Biochemist: A proline set within a helix marks this site on our target, a YutD family protein. The binder is a nanobody, numbered sequentially.

Target sequence: MIIVNGKVFELVKEYREAFNEQVFREKYTEALDKYDVIVGDISSNILRLKGFTTKDPTSPNYVKNIPDYINESCNYNCPYFILKRVKNNE

Starting nanobody: QVQLQESGGGLVQPGGSLRLSCAASGSTFFLYPYGWYRQAPGKQREQVATIPDDDDTKYADSVKGRFTISRDNAKNTVYLQMNSLKPEDTAVYYCNARDLLPRPGGENSWGQGTQVTVSS

Predicted starting complex, target first:
Amino acid sequence: MIIVNGKVFELVKEYREAFNEQVFREKYTEALDKYDVIVGDISSNILRLKGFTTKDPTSPNYVKNIPDYINESCNYNCPYFILKRVKNNE
Amino acid sequence: QVQLQESGGGLVQPGGSLRLSCAASGSTFFLYPYGWYRQAPGKQREQVATIPDDDDTKYADSVKGRFTISRDNAKNTVYLQMNSLKPEDTAVYYCNARDLLPRPGGENSWGQGTQVTVSS
């Protein structure tokens, strides 16, 4: 469980040990607050974060676009991770 | 890796109906296109229906108009409604989640299958 900005995320996919919690917290911005899925990828030793949604199929950030995003962002075998928002504690 | 479990198979008369379910475990249901495949004894496994996302369904010609694939994202479940069943529909039916994420040796997930038998 990762807690950032009052939100709880679960690490649901990690390839090549891409996830580092400290680096993720440093890269996280409030622009990501509106998304329930976050993809991180590492290209040239730089972590990039992109928000995605499971809730709007017409969005350019709909989760079906994740494979294309990862392919565009990095070469084959690029480290990446995927976080899914879980409900906040009551 | 998503884990898949099929259910809803059984014995049915020609012209009957069955609804197959494929329950996905884990929190990764949203990541994958899904499909139903079938394999009769002595034959190669064949694609029956696919649902790459909520509105892009495709069907084998042999089942068009009789079978409907759907998904319930809230229940992490994929369905195959089979109507007007024929003896040639007899097979083990498998659910499949296709892993499109880039990585070496990416692996599709398969369920264990559910038997559908159509006979008098």

Structural biologist: All structures and effects here come from computation, not experiment. That proline, the target's Pro67, lies in a helical stretch from Val63 to Asn71, and the site also includes strand residues such as Lys13, Tyr15, Tyr80 and Ile82.

Biochemist: The first round makes Ser27Gly, Phe30Asp and Leu100Val in the binder. Ser27 grazes the target's Glu10 and Val12, Phe30 rests against Val37, Thr54, Val63 and Lys84, and Leu100 against Pro67. What happens?

Structural biologist: The set is predicted to be strongly deleterious, with no reliable binding mode. Aspartate probably suits Phe30's largely nonpolar surroundings poorly.

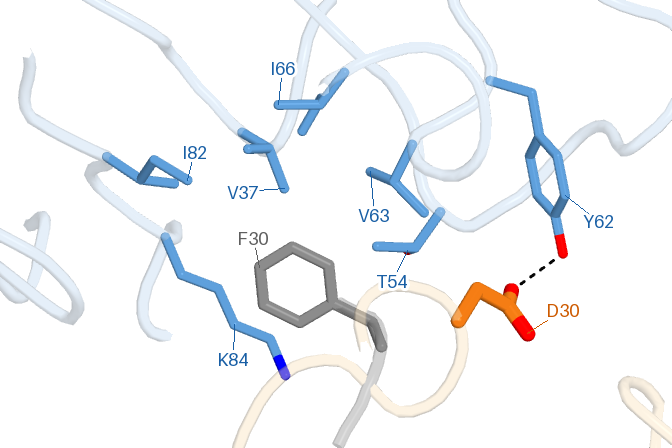
Phe30Asp near the target's Val37, Val63 and Lys84, with the old side chain gray, the new one orange and target residues blue. Here and below, any dashes link polar atoms that lie close in one sampled model; some don't hold up in repeat predictions, and the text doesn't count them.

Biochemist: And Leu101Phe with Pro102Arg? In CDR3, Leu101 touches the target's Lys13, Pro67 and Ile82, while Pro102 touches Ile70 and Asn71 and hydrogen-bonds through its backbone to Tyr80.

Structural biologist: These are predicted to be beneficial, and both stay. Phe101 additionally reaches Ile66, Ile70 and Tyr80, and the backbones of Arg102 and Leu100 bond to Asn71. Either change could be responsible.

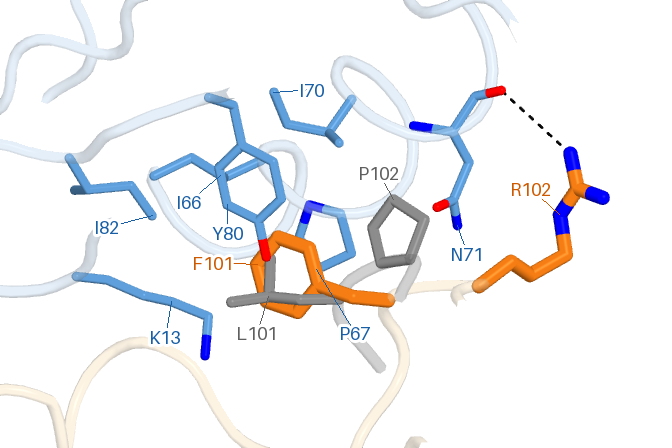
Leu101Phe and Pro102Arg with the target's Pro67, Ile70, Asn71 and Tyr80.

Biochemist: What of Phe30Leu with Phe101Asp, replacing the rings against Val63 and Pro67?

Structural biologist: The pair is predicted to be highly deleterious, leaving no dependable pose. Burying a carboxylate against the target's proline and isoleucines is probably costly.

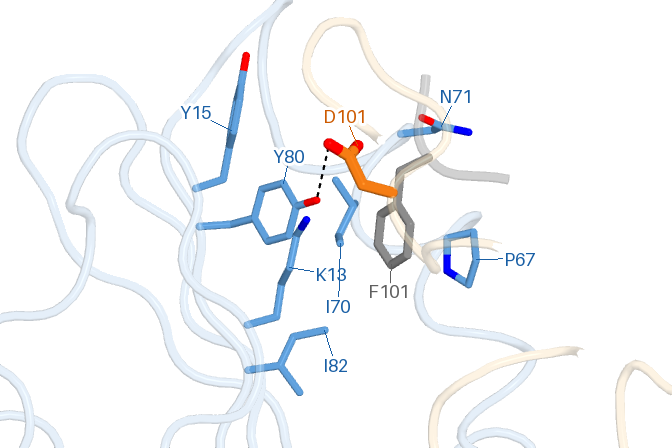
Phe101Asp with the target's Pro67, Ile70 and Ile82.

Biochemist: Next come Pro52Arg, Asp99Glu and Phe101Ile. Of the old residues, only Phe101 touches the target consistently.

Structural biologist: Together they are predicted to be beneficial, and join the best design so far. Arg52 in CDR2 bonds to Lys64's backbone, and the longer Glu99 forms a salt bridge with Lys13. Ile101 retains Pro67, Ile70 and Tyr80. The binder's Tyr32 also bonds to Lys13, and its Arg103 to Tyr76's backbone. New polar links may offset the smaller side chain at 101.

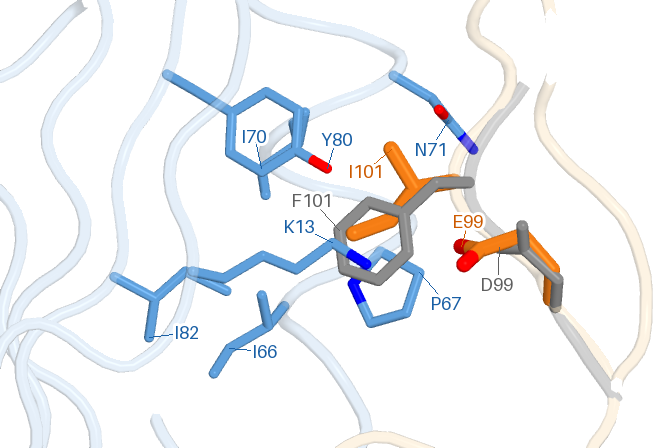
Phe101Ile and Asp99Glu with the target's Lys13, Pro67, Ile70 and Tyr80.

Biochemist: How about Leu31Ile, Arg102Trp and Arg103Met? Leu31 meets Lys13, Ile66 and Ile82, and Arg102 meets Asn71. Arg103 lies against Tyr15, Tyr76 and Asn77, bonding to the backbones of Ile70, Tyr76 and Cys78.

Structural biologist: This round is predicted to be severely deleterious, and its placement is uncertain. Methionine cannot supply arginine's side-chain hydrogen bonds, which may contribute.

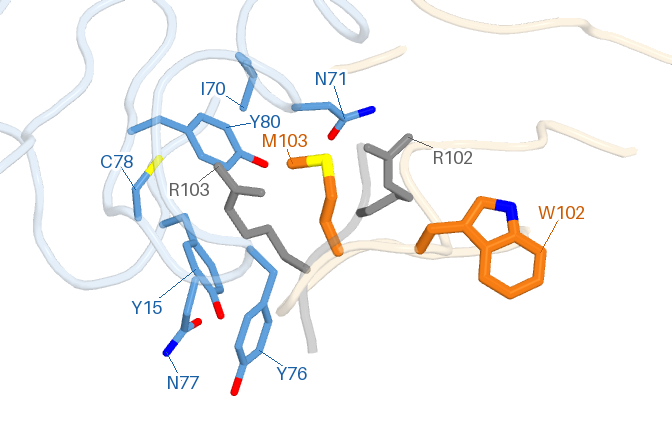
Arg103Met and Arg102Trp on the earlier design's pose, with the target's Tyr15, Asn71 and Tyr76.

Biochemist: Then Ser27Ile, Asp53Met and Pro104Ile? Ser27 now hydrogen-bonds to Glu10, Asp53 pairs with Lys64, and Pro104 sits on the loop residues Tyr76 and Asn77.

Structural biologist: The predicted effect is strongly deleterious. Ile27 makes no lasting contact, Met53 leans on Lys64 and Pro67 while the binder's Asp54 takes over the salt bridge, and Ile104 adds a backbone bond to Asn77. However, Glu99 loses Lys13 and Arg103 loses Tyr76, perhaps because CDR3 settles differently without its proline.

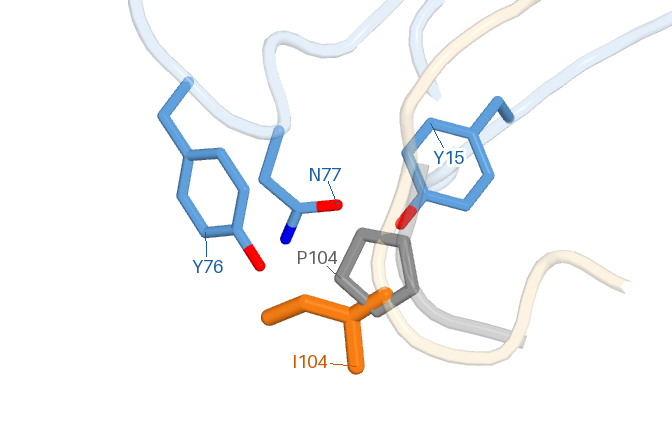
Pro104Ile with the target's Tyr15, Tyr76 and Asn77.

Biochemist: What about Phe30Leu with Arg102Asn? Phe30 covers Val37, Val63 and Lys84, and Arg102 lies along Asn71.

Structural biologist: They are predicted to be very deleterious, with no credible pose. Leucine may fill the ring's space inadequately, although neither round containing it tests it alone.

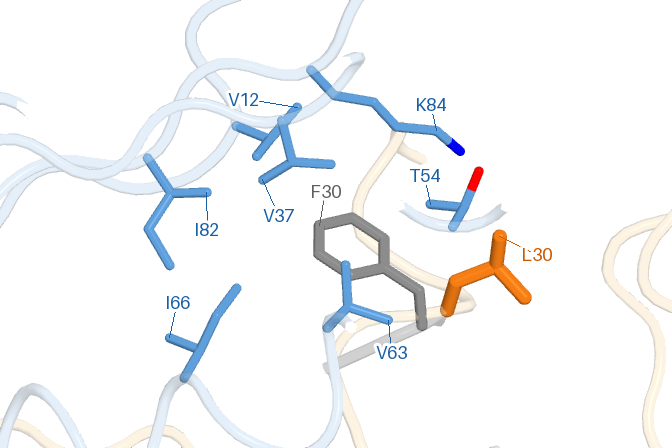
Phe30Leu with the target's Val37, Val63 and Lys84.

Biochemist: Now Tyr32Asn, Leu100Glu and Arg102Gly. Tyr32 bonds to Lys13, Leu100 covers Pro67, and Arg102 touches Asn71.

Structural biologist: Again the set is predicted to be strongly deleterious, and no trustworthy complex emerges. Glutamate puts a charge by a nonpolar ring, and glycine may loosen the loop.

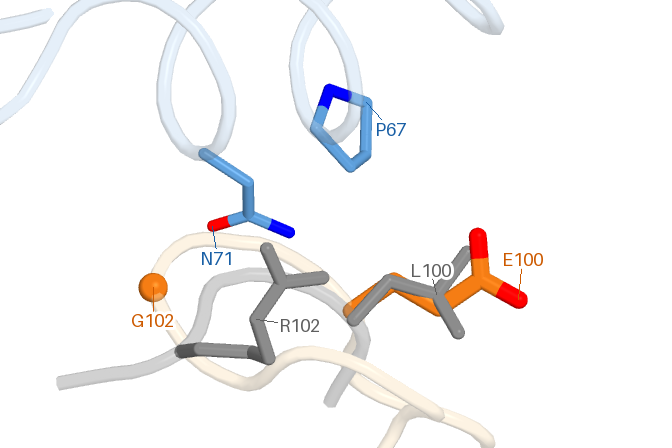
Arg102Gly and Leu100Glu with the target's Pro67 and Asn71.

Biochemist: And Thr28Leu with Arg103Thr? Thr28 touches Val12, and Arg103 reaches from Tyr15 to the Tyr76 loop.

Structural biologist: That is predicted to be highly deleterious. Leu28 keeps Val12, but Thr103 keeps only Tyr15, presumably being too short for the backbone bonds. CDR1 rearranges too: Leu31 gains Pro67, Ser27 trades Glu10 for Lys84, and Phe30 loses Val37 and Lys84.

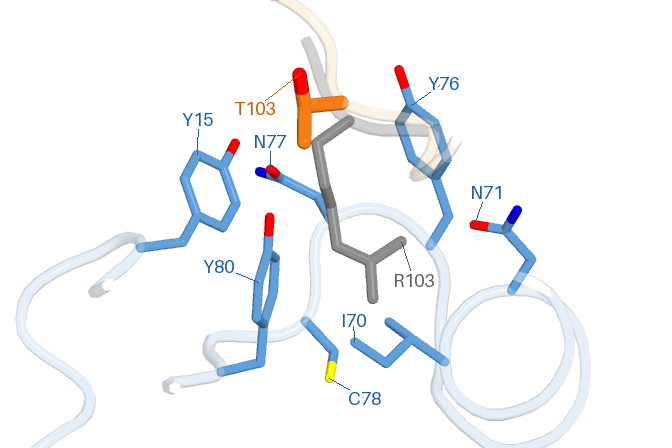
Arg103Thr with the target's Tyr15, Ile70, Tyr76 and Cys78.

Biochemist: How do Ser27Leu, Tyr32Glu and Pro104Gly fare? The old residues contact Glu10, Lys13 and the Tyr76 loop, respectively.

Structural biologist: They are predicted to be severely deleterious, without a convincing pose. Losing serine's hydroxyl, tyrosine's ring or proline's rigidity could each matter.

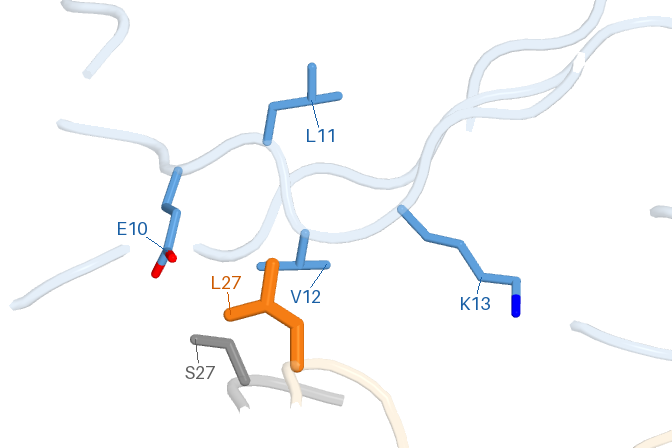
Ser27Leu on the earlier design's pose, with the target's Glu10 and Val12.

Biochemist: Take Phe30Tyr with Ile101Gln, at the residues facing Val37 and Val63, and Pro67 and Ile70.

Structural biologist: This pair is predicted to be strongly deleterious, and cannot be placed reliably. Both mutations bring polar groups to mostly nonpolar surfaces, plausibly shedding water without finding new partners.

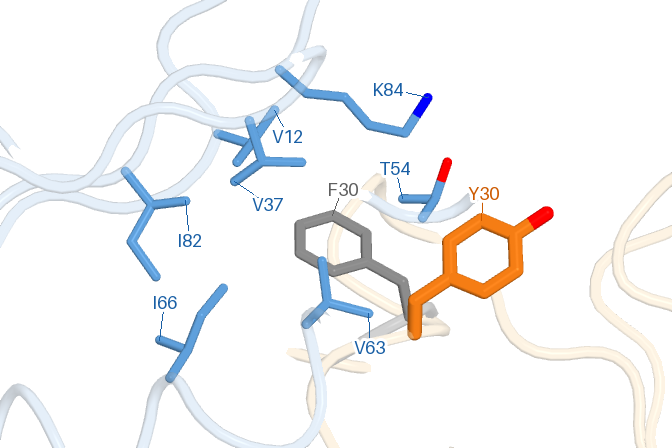
Phe30Tyr on the earlier design's pose, with the target's Val37, Val63 and Ile82.

Biochemist: What of Asp53Met, Arg103Leu and Pro104Arg? Asp53 pairs with Lys64, and the other two both touch Tyr76 and Asn77.

Structural biologist: These are predicted to be deleterious, though more moderately. Met53 touches Lys64 and Pro67, and Asp54 again supplies the salt bridge. Leu103 meets Tyr15, Cys74 and Tyr80, and Arg104 meets Tyr15. Letting go of Tyr76 and Asn77 may be the cost.

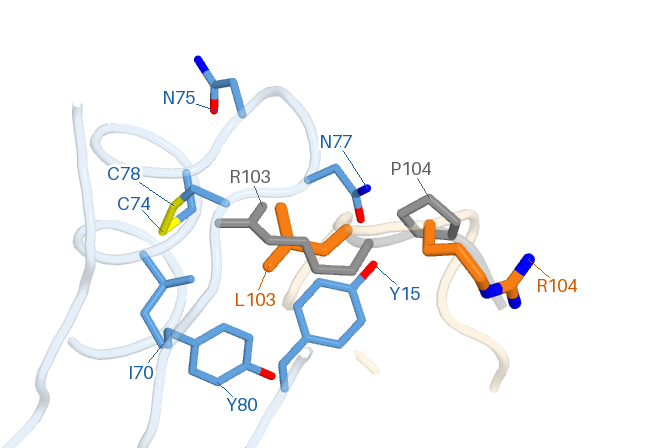
Arg103Leu and Pro104Arg with the target's Tyr15, Cys74 and Tyr80.

Biochemist: And Asp53Pro, Ile101Leu and Arg103Lys, at the contacts with Lys64, Pro67 and the Tyr76 loop?

Structural biologist: The combination is predicted to be very deleterious. Pro53 makes a backbone bond to Tyr62, Asp54 pairs with Lys64, and Leu101 keeps isoleucine's partners. Lys103 switches to the backbones of Cys74 and Asn75. Tyr32 and Glu99 both lose Lys13, and Pro104 loses Asn77, which may explain the drop.

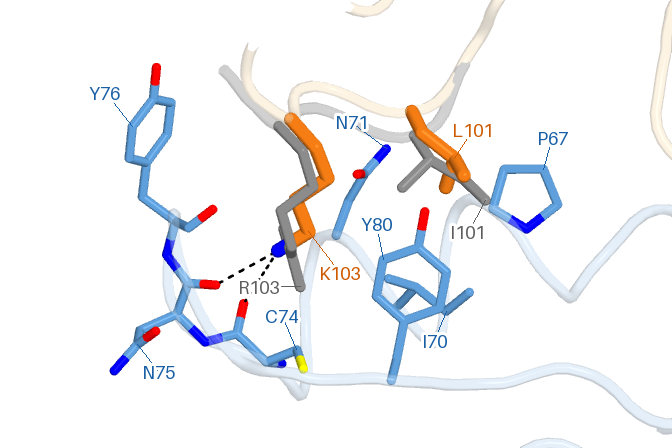
Arg103Lys and Ile101Leu with the target's Pro67, Ile70, Cys74 and Asn75.

Biochemist: What about Pro33Gly with Tyr34Phe? Neither CDR1 residue has a lasting target contact.

Structural biologist: The pair is predicted to be beneficial and is kept. Neither new residue contacts the target either, but Arg52 gains a salt bridge with Asp68, and Phe30 exchanges Val37 and Lys84 for Ile82. Ser27 loses Glu10, and Arg103, still on Tyr15 but without its backbone bonds, approaches the similarly charged Lys13. The loops may be repositioned indirectly, though the contacts alone don't explain the gain.

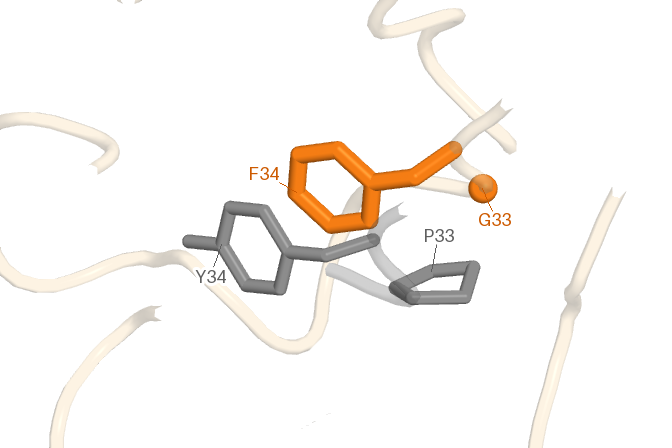
Pro33Gly and Tyr34Phe, with no target residue near enough to draw.

Biochemist: Then Arg102Thr with Arg103Lys, where the arginines touch Asn71 and Tyr15?

Structural biologist: They are predicted to be deleterious. Thr102 adds a bond to Asn71, and Lys103 bonds to the backbones of Asn75 and Tyr76. Yet Phe30 loses Ile82 and Pro104 loses Asn77, so the extra hydrogen bonds apparently don't compensate.

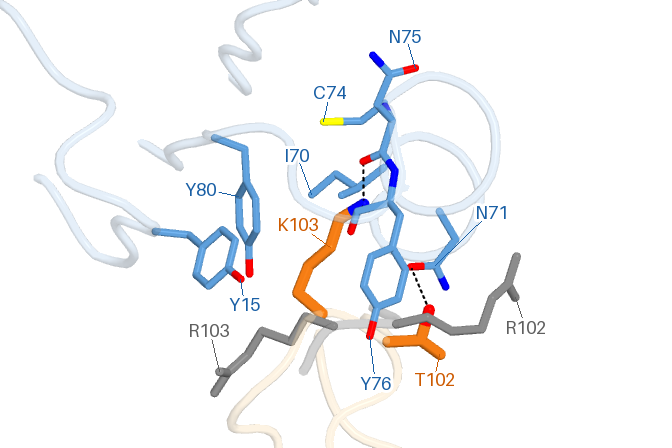
Arg103Lys and Arg102Thr with the target's Tyr15, Asn71, Asn75 and Tyr76.

Biochemist: And Arg102Ala with Arg103Met, replacing those same arginines?

Structural biologist: That is predicted to be strongly deleterious. Ala102 keeps the backbone bond to Asn71, and Met103 lies against Tyr15 and Tyr80. The binder shifts, separating Phe30 from Ile82, Leu31 from Lys13 and Arg52 from Asp68. The arginines may help set its overall orientation.

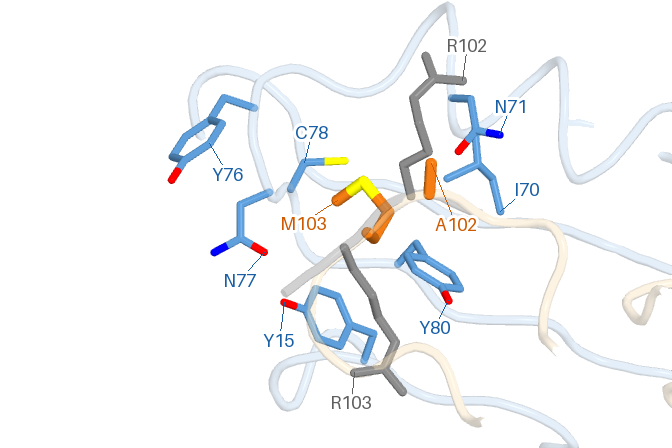
Arg103Met and Arg102Ala with the target's Tyr15, Asn71 and Tyr80.

Biochemist: Which design is best overall?

Structural biologist: The one carrying Pro33Gly, Tyr34Phe, Pro52Arg, Asp99Glu, Leu101Ile and Pro102Arg. It is predicted to be far better than the start, with a confidently modelled interface.

Final nanobody: QVQLQESGGGLVQPGGSLRLSCAASGSTFFLYGFGWYRQAPGKQREQVATIRDDDDTKYADSVKGRFTISRDNAKNTVYLQMNSLKPEDTAVYYCNARELIRRPGGENSWGQGTQVTVSS

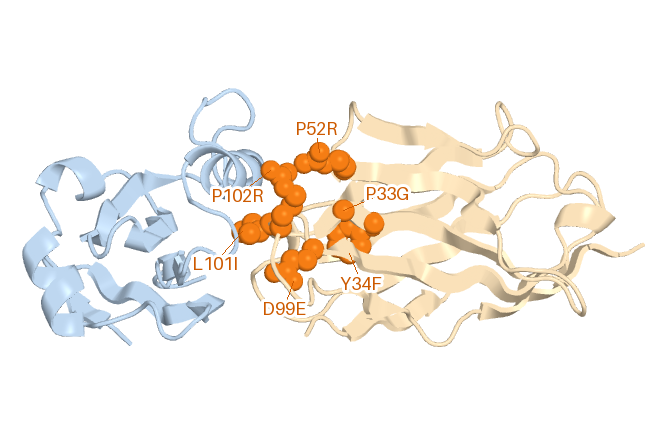
The final complex, with the target pale blue, the binder pale orange and side chains that differ from the start as orange spheres.

Biochemist: So what does this target want from a binder?

Structural biologist: The predictions favor a nonpolar center: the binder's Phe30 and Leu31 against the target's Ile66 and Ile82, Leu100 on Pro67, and isoleucine or another sizeable hydrophobic residue at 101 against Pro67, Ile70 and Tyr80. Around it, they favor Arg52 paired with Asp68, backbone bonds from 100 and 102 to Asn71, arginines at 102 and 103, and Pro104 against Tyr76 and Asn77. They disfavor polar or charged groups at 30, 100 and 101, and every combination that replaces Phe30, Arg102, Arg103 or Pro104. Because the mutations all come in groups, these preferences are inferences about individual positions.